# Side-chain swaps in an antibody Fv against acyl carrier protein

The target was acyl carrier protein from Spirochaetales: MSNNEVFEKVKAIIADKLAVDEDSITRDSSFVNDLKADSMDILDLVSGFEEEFDITIPDDKGRAFETVGEAVDYLATLI

The starting Fv, numbered sequentially along each chain, was: VH: EVQLQQSGPELVQPGASVKISCKTSGYTDTKIAYHWVKQSHGKSLEWIGGINSNSGFTSYKQSFKDKATLTVDKSSSTAYMELNSLTSEDSAVYYCATKGFDYWGQGTLVTVSA VL: DILLTQSPAILSVSPGERVSFSCRASQSINRSLHWFQQRINGSPRLLIEYASTLQSGIPSRFSGSGSGTDFTLTINSVESEDIADYYCQQQSELPITFGSGTKLEIK

Modelled complex:
């Protein structure tokens, strides 16, 4: 799966779980500062990524993502 | 203006259940999660759990997993917390709050009497 | 669970004085430390988020500082309306936890 294909799936998950406009999400979007995710939202998002891509994300790695692009790049290395 | 209106005080017997409501008004999109907090008399605030109204995702503090059940009715912008098998240790004020804890309900006093 | 230790339990100061509230975390929470005010019979009110960001509508006499494990809330000139309990809270990891609070009294 290409990095861009991963990005499109990640955007859809973020839009659904955070109730934000999918078209407003960029690779530079910050989960906390731009998308207003809190610690519960981060767990919800990570769970959504694990389910979508059929993978396991270590807890410390999931908490370390600052931007959408970071999450996408990490996920792309696993699938 | 955002407001969270909680249901009124409850006086109940041990073993009973209560369902507290928390209705949000005055805001639309970025306040899609609810947190619930317990404050016993003379004690600090204790997080019970949270629910994402859009996805339904819930998380609970371990000590509340068998005590509290969080639900949301998205169509009425109302979150609910049900507390079961009440004991005197459950007597407290219970708050709901929005994502980020920037808005809080007025609190619901639950009193469990013998 | 992350323990937040607030000290002292009670601060008693005169109007116009500078006061500082301490909150210490049992492990690093980076800047995910938030401050709340609770007046008697009131709900908690968010004052400061992410250690130092002042919430809209909160007077500029309130400020926050710190990172990692040691955090401070400061009121640079205490007013009578500031009589309340003050709590710190961490959101770095679940379960979300609060400190035990510091009561502010005005002499």
């Amino acid at each position: 799966m290409s990095n861009n294909e991963v990005f499109e799936k990640v955007k859809a998950i973020i839009a659904d779980k955070l109730a934000v406009d999918e078209d407003s999400i960029t690779r530079d979007s910050s989960f906390v500062n731009d998308l207003k995710a809190d610690s519960m939202d981060i767990l919800d998002l990570v769970s959504g990524f694990e389910e979508e891509f059929d993978i396991t994300i270590p807890d410390d790695k999931g908490r370390a993502f600052e931007t959408v692009g970071e999450a996408v790049d990490y996920l792309a290395t696993l699938i | 203006e955002v407001q969270l209106q909680q249901s009124g005080p409850e006086l109940v017997q041990p073993g009973a259940s209560v369902k507290i409501s928390c209705k949000t008004s005055g805001y639309t999109d970025t306040k899609i999660a609810y947190h619930w907090v317990k404050q016993s008399h003379g004690k600090s605030l204790e997080w019970i759990g949270g629910i994402n109204s859009n996805s339904g995702f819930t998380s609970y503090k371990q000590s509340f997993k068998d005590k509290a059940t969080l639900t949301v009715d998205k169509s009425s912008s109302t979150a609910y917390m049900e507390l079961n098998s009440l004991t005197s240790e459950d007597s407290a004020v219970y708050y709901c709050a929005t994502k980020g804890f920037d808005y809080w309900g007025q609190g619901t006093l639950v009193t469990v009497s013998a | 669970d992350i323990l937040l230790t607030q000290s002292p339990a009670i601060l008693s100061v005169s109007p116009g004085e500078r006061v500082s509230f301490s909150c210490r975390a049992s492990q690093s929470i980076n800047r995910s430390l938030h401050w709340f005010q609770q007046r008697i019979n009131g709900s908690p009110r968010l004052l400061i988020e992410y250690a130092s960001t002042l919430q809209s509508g909160i007077p500029s006499r309130f400020s926050g500082s710190g990172s990692g494990t040691d955090f401070t809330l400061t009121i640079n000139s205490v007013e009578s309306e500031d009589i309340a309990d003050y709590y710190c809270q961490q959101q770095s990891e679940l379960p979300i936890t609060f400190g035990s609070g510091t009561k502010l009294e005005i002499k």

All structures and binding effects were predicted rather than measured, and may be mistaken.

## Step 1: heavy-chain S55K

Heavy-chain S55K was predicted to bind more weakly and was dropped. The serine had hydrogen-bonded to target D44. Lysine might seem a natural partner for an aspartate, but the variant could not be placed reliably on the target, perhaps because the longer side chain lacked room.

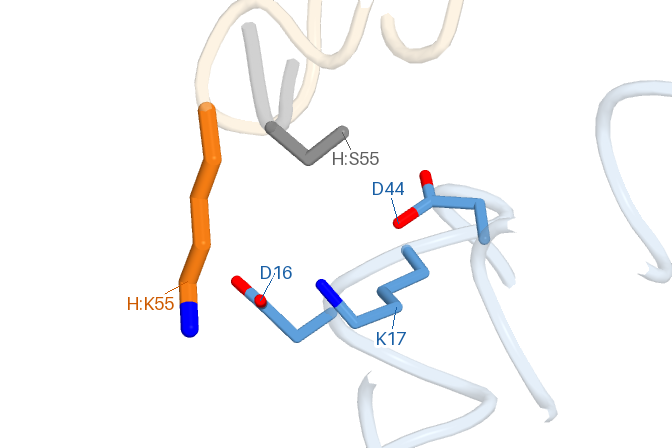
Heavy-chain S55K is overlaid on the earlier pose near target D16, K17 and D44, with the old side chain gray, the new one orange and target residues blue. The close-ups each come from a single predicted structure, whose polar contacts are dashed; a bond that most other predictions lack is treated as absent in the text.

## Step 2: heavy-chain S55G and light-chain Y50F

Heavy-chain S55G with light-chain Y50F left computed binding about level, and neither was kept. Glycine gave up the bond to target D44, and heavy-chain N52 lost its bond to the target K17 backbone. Phenylalanine retained tyrosine's contact with target V32 and added K36, so gains may have offset losses.

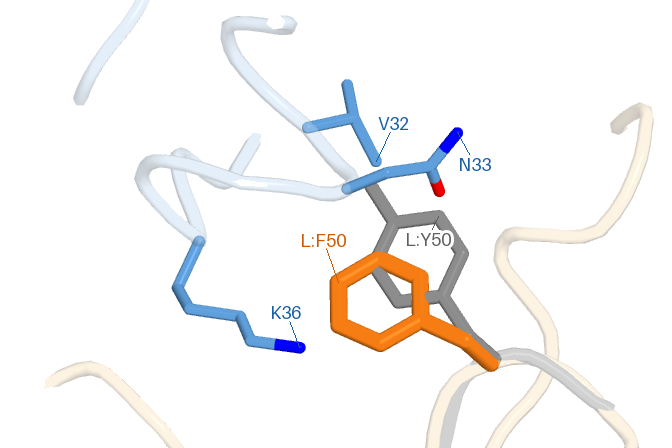
Light-chain Y50F is shown near target V32, N33 and K36, with the old binder overlaid on the new pose.

## Step 3: heavy-chain I32V and F57L

The calculation disfavored heavy-chain I32V with F57L, and both were discarded. Isoleucine had rested against target A19, while the phenylalanine ring covered target M40, L43 and D44. Both swaps removed nonpolar surface, a plausible cost, but the new complex was too uncertain to show which mattered.

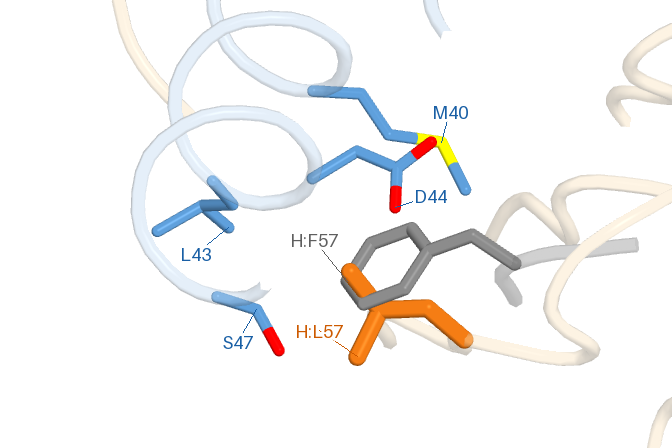
Heavy-chain F57L is shown with target M40, L43, D44 and S47.

## Step 4: heavy-chain H35M and N54V

Computed binding went down with heavy-chain H35M and N54V, so the start remained the running best. Histidine had hydrogen-bonded to target D38 and lain against M40, whereas asparagine only grazed target D16. No dependable structure emerged. Methionine's inability to donate that hydrogen bond was one possible cause.

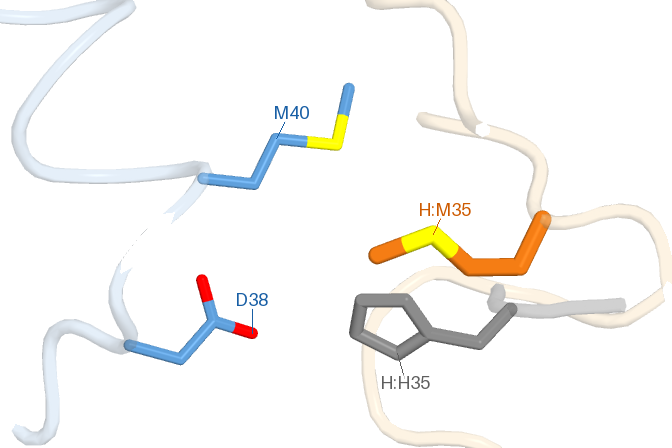
Heavy-chain H35M appears beside target D38 and M40.

## Step 5: heavy-chain D29E and S55R

The variant with heavy-chain D29E and S55R was predicted to bind more weakly and was set aside. Aspartate had only brushed target A19, and serine had bonded to target D44. The new contacts were uncertain. Alongside step 1, this suggested that long, positive side chains fitted heavy-chain position 55 poorly, though D29E may have contributed.

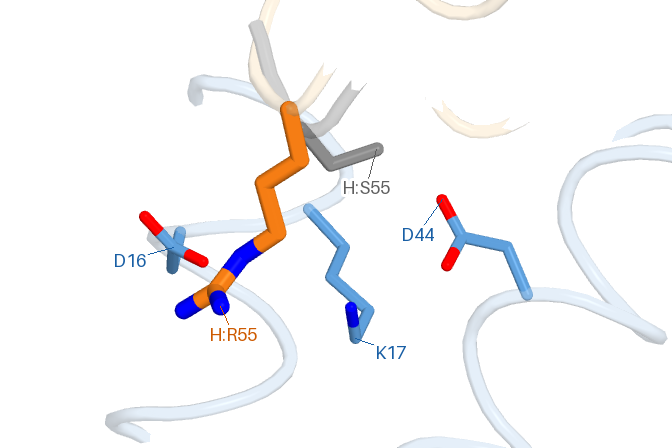
Heavy-chain S55R is overlaid on the earlier pose near target D16, K17 and D44.

## Step 6: heavy-chain A33I and G100L

Heavy-chain A33I and G100L were together disfavored by the calculation and dropped. Alanine had lightly touched target M40, and glycine had no consistent partner. Added bulk may have crowded the interface or reshaped a loop, but the model gave no trustworthy arrangement to confirm either.

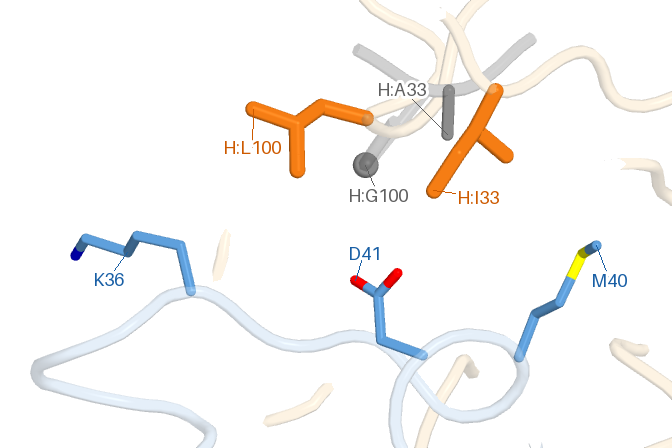
Heavy-chain A33I and G100L are drawn with target K36, M40 and D41.

## Step 7: heavy-chain N54M and light-chain L94F

Pairing heavy-chain N54M with light-chain L94F made little difference to predicted binding, and the running best stood. Methionine lost asparagine's faint contact with target D16. Leucine had lain against target S39, M40 and L43, but phenylalanine met only L43, so the larger side chain bought no wider coverage.

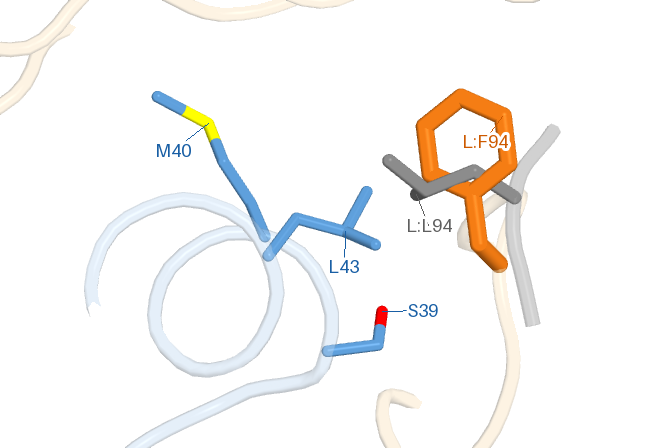
Light-chain L94F is shown with target S39, M40 and L43.

## Step 8: light-chain Q91D and I96D

With light-chain Q91D and I96D, computed binding went up, and the pair entered the running best. In this loop, CDR-L3, D96 hydrogen-bonded to target S39, which isoleucine had only skimmed. Light-chain D91 kept glutamine's backbone bond to that serine and added a backbone-to-backbone one.

Better bonding around target S39 apparently outweighed placing D91 against the like-charged target D38 and losing the bond from heavy-chain N52 to target K17. Neither swap could be credited alone.

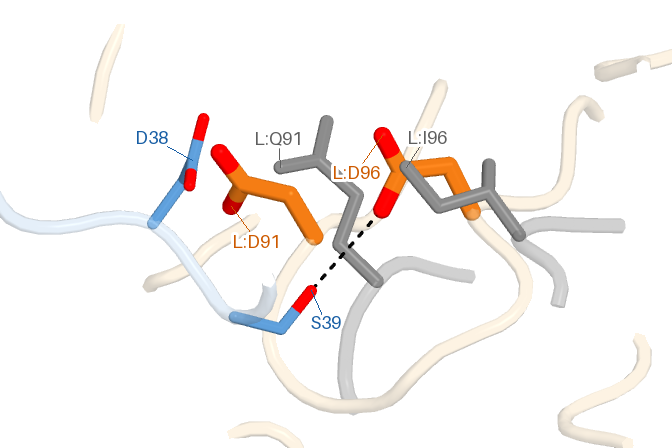
Light-chain Q91D and I96D appear beside target D38 and S39.

## Step 9: light-chain D91S and E93N

The calculation was indifferent to light-chain D91S with E93N, so neither was adopted. Serine removed the charge conflict with target D38 but surrendered the backbone bonds to target S39. Where glutamate had grazed S39, asparagine touched and hydrogen-bonded to target R63. Heavy-chain H35 also gained a bond to target D38. These changes may have cancelled out.

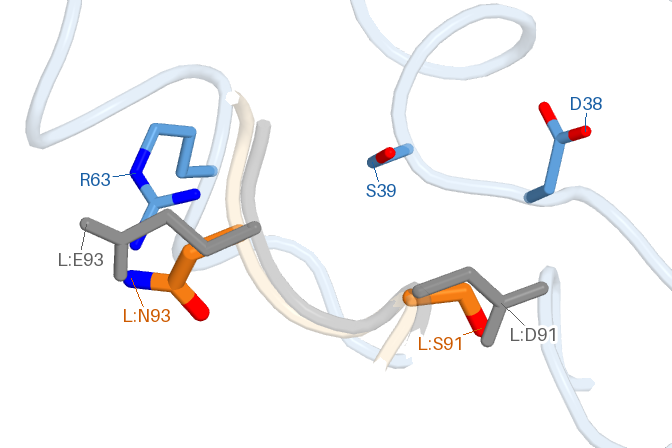
Light-chain D91S and E93N are drawn with target D38, S39 and R63.

## Step 10: light-chain Y50H and S92A

Computed binding held steady with light-chain Y50H and S92A, which were not retained. Tyrosine in the running best only skimmed target V32 and K36, and histidine skimmed V32. Serine and alanine both brushed target S39. Such marginal contacts probably left little to lose.

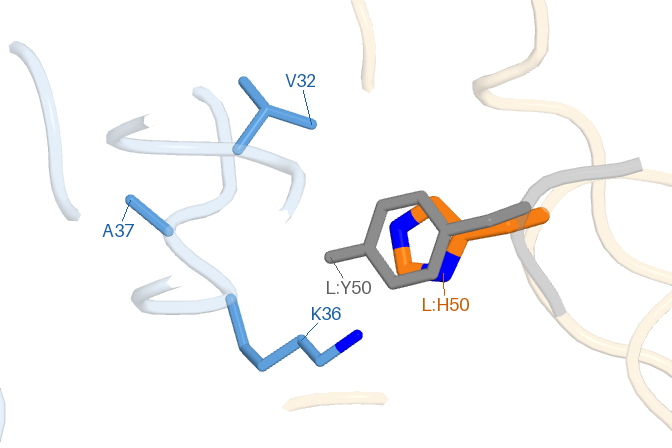
Light-chain Y50H is shown near target V32, K36 and A37.

## Step 11: light-chain D96G

Light-chain D96G was predicted to bind about as tightly as the running best, which kept its aspartate. Glycine lost the hydrogen bond to target S39, while heavy-chain N52 and K99 gained bonds to the backbones of target K17 and K36, respectively. The aspartate's bond therefore seemed replaceable.

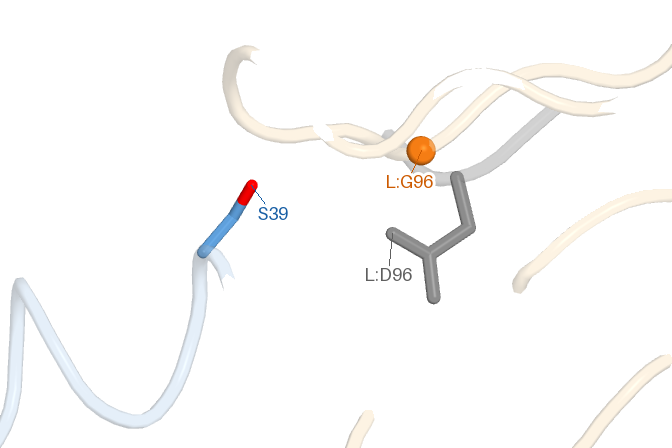
Light-chain D96G appears beside target S39.

## Step 12: light-chain S32N and S92F

Light-chain S32N and S92F produced no clear shift in computed binding and were left behind. Neither residue at position 32 engaged the target consistently. Phenylalanine grazed target S39, as serine had, and just reached target R63, apparently finding no surface to settle on.

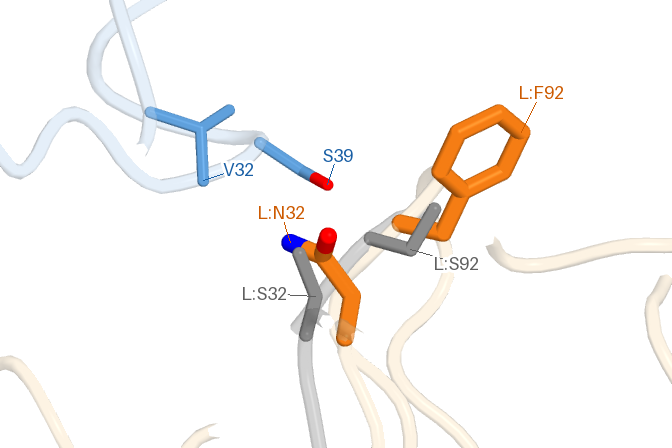
Light-chain S92F and S32N are drawn with target V32 and S39.

## Step 13: light-chain L94T

Light-chain L94T was predicted to bind more tightly and was carried forward. Threonine kept leucine's contacts with target S39 and L43 but released M40, and heavy-chain N52 recovered its bond to the target K17 backbone. The shorter side chain may have let the target seat better across both chains.

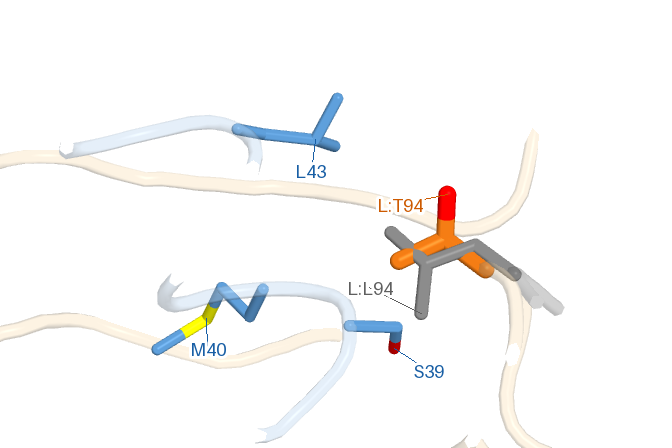
Light-chain L94T is shown with target S39, M40 and L43.

## Step 14: light-chain D96M

The calculation favored light-chain D96M, and it joined the running best. Methionine traded the hydrogen bond to target S39 for packing against target D38. Heavy-chain H35 gained a bond to that aspartate, light-chain Y50 settled against target V32, and light-chain D91 now bonded to the target S39 backbone through its side chain instead of its backbone.

Glycine had also removed the negative charge, without a predicted gain, so filling the space probably mattered.

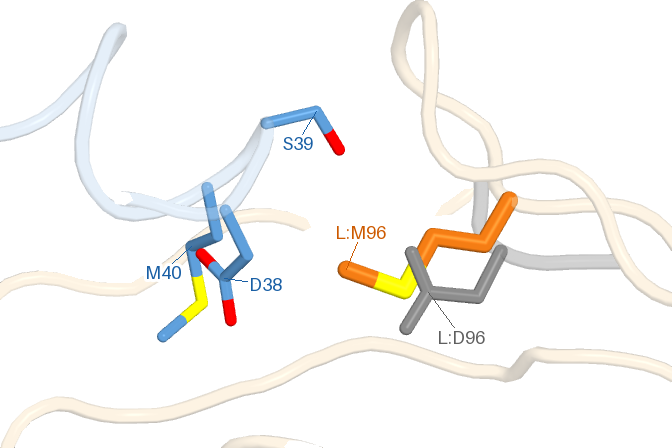
Light-chain D96M appears beside target D38, S39 and M40.

## Step 15: heavy-chain D29F and light-chain E93R

Computed binding rose with heavy-chain D29F and light-chain E93R, and both were kept. Position 29 had no stable target contact before or after. Glutamate had formed a salt bridge with target R63, whereas arginine lay against it despite their shared charge.

Light-chain Y50 shifted from target V32 to K36, light-chain D91 returned to backbone bonding with target S39, and heavy-chain H35 lost its bond to target D38. Arginines can stack, but these contacts did not readily explain the gain.

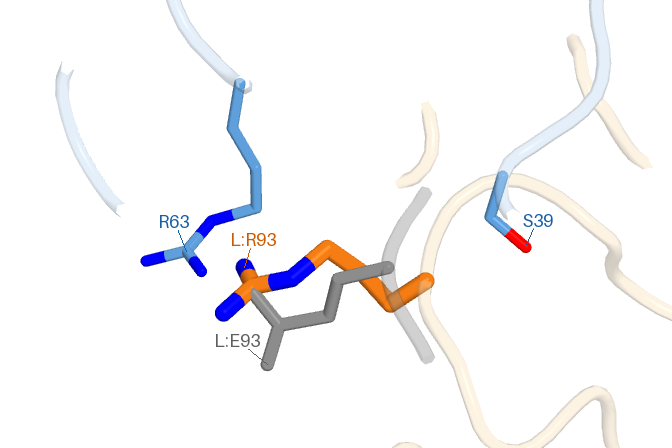
Light-chain E93R is drawn with target S39 and R63.

## Step 16: heavy-chain G50S

Heavy-chain G50S was predicted to bind far more weakly and was rejected. Glycine had scarcely met target M40. Serine pressed against it, and heavy-chain H35 and S59 both lost their hold on that methionine. Light-chain T94 exchanged packing on target S39 for a hydrogen bond. Even a small side chain seemed to take up space that target M40 needed.

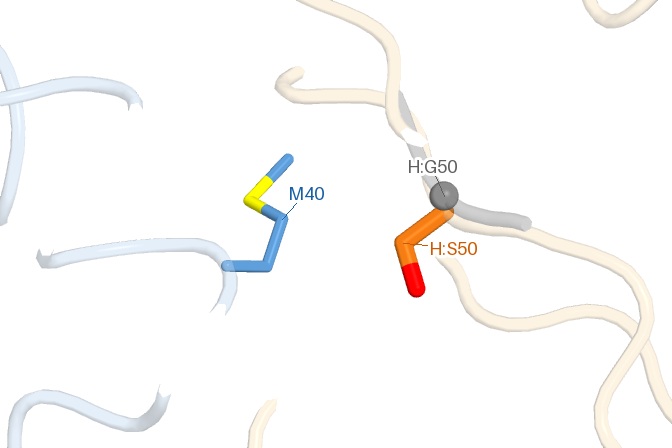
Heavy-chain G50S is shown beside target M40.

## Step 17: light-chain T94L and M96P

Light-chain T94L with M96P sent computed binding sharply down, leaving the running best unchanged. Leucine added target M40 to threonine's contacts, while proline lost the packing on target D38 and only grazed S39. Light-chain D91 switched from backbone to side-chain bonding with target S39, and light-chain Y50 moved from target K36 to V32.

The pair removed residues that had each been favored singly. Proline may also have distorted the loop, though its share was not isolated.

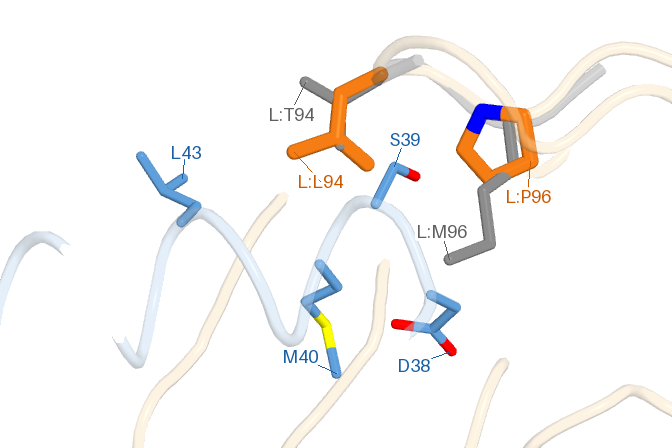
Light-chain T94L and M96P appear with target D38, S39, M40 and L43.

## Heavy-chain D29F with light-chain Q91D, E93R, L94T and I96M

The overall best came from step 15 and was predicted to bind far more tightly than the start, with a confidently modelled interface.

Its sequence was: VH: EVQLQQSGPELVQPGASVKISCKTSGYTFTKIAYHWVKQSHGKSLEWIGGINSNSGFTSYKQSFKDKATLTVDKSSSTAYMELNSLTSEDSAVYYCATKGFDYWGQGTLVTVSA VL: DILLTQSPAILSVSPGERVSFSCRASQSINRSLHWFQQRINGSPRLLIEYASTLQSGIPSRFSGSGSGTDFTLTINSVESEDIADYYCQQDSRTPMTFGSGTKLEIK

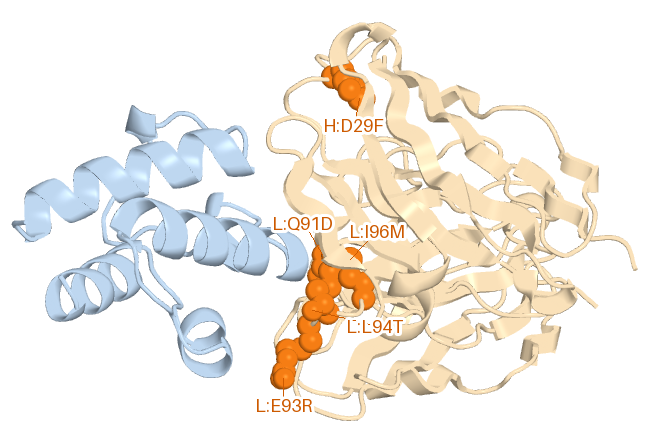
The whole complex is shown with the target pale blue, the binder pale orange and side chains that differ from the start as orange spheres.

## What the predictions favored

The predictions favored a roomy pocket for target M40, lined by heavy-chain H35, S59 and the aromatic F57, with glycine at heavy-chain position 50. Polar partners flanked it: heavy-chain N52 bonded to target D44 and the K17 backbone, and heavy-chain K99 paired with target D41 and the K36 backbone. Neither was swapped, so their importance was inferred from contacts alone.

On the light chain, the calculation preferred backbone bonding from position 91 to target S39, compact threonine at 94 against target S39 and L43, and methionine at 96 against target D38. Light-chain R93 and heavy-chain F29 were supported only as a pair, and light-chain positions 50 and 92 appeared tolerant.

The predictions argued most strongly against crowding target M40 from heavy-chain position 50 and against combining light-chain L94 with P96. Long, positive residues at heavy-chain position 55 were also disfavored, as were paired swaps that replaced heavy-chain H35 or F57 or enlarged heavy-chain A33 and G100. Overall, fit seemed a better guide to predicted binding than charge matching alone.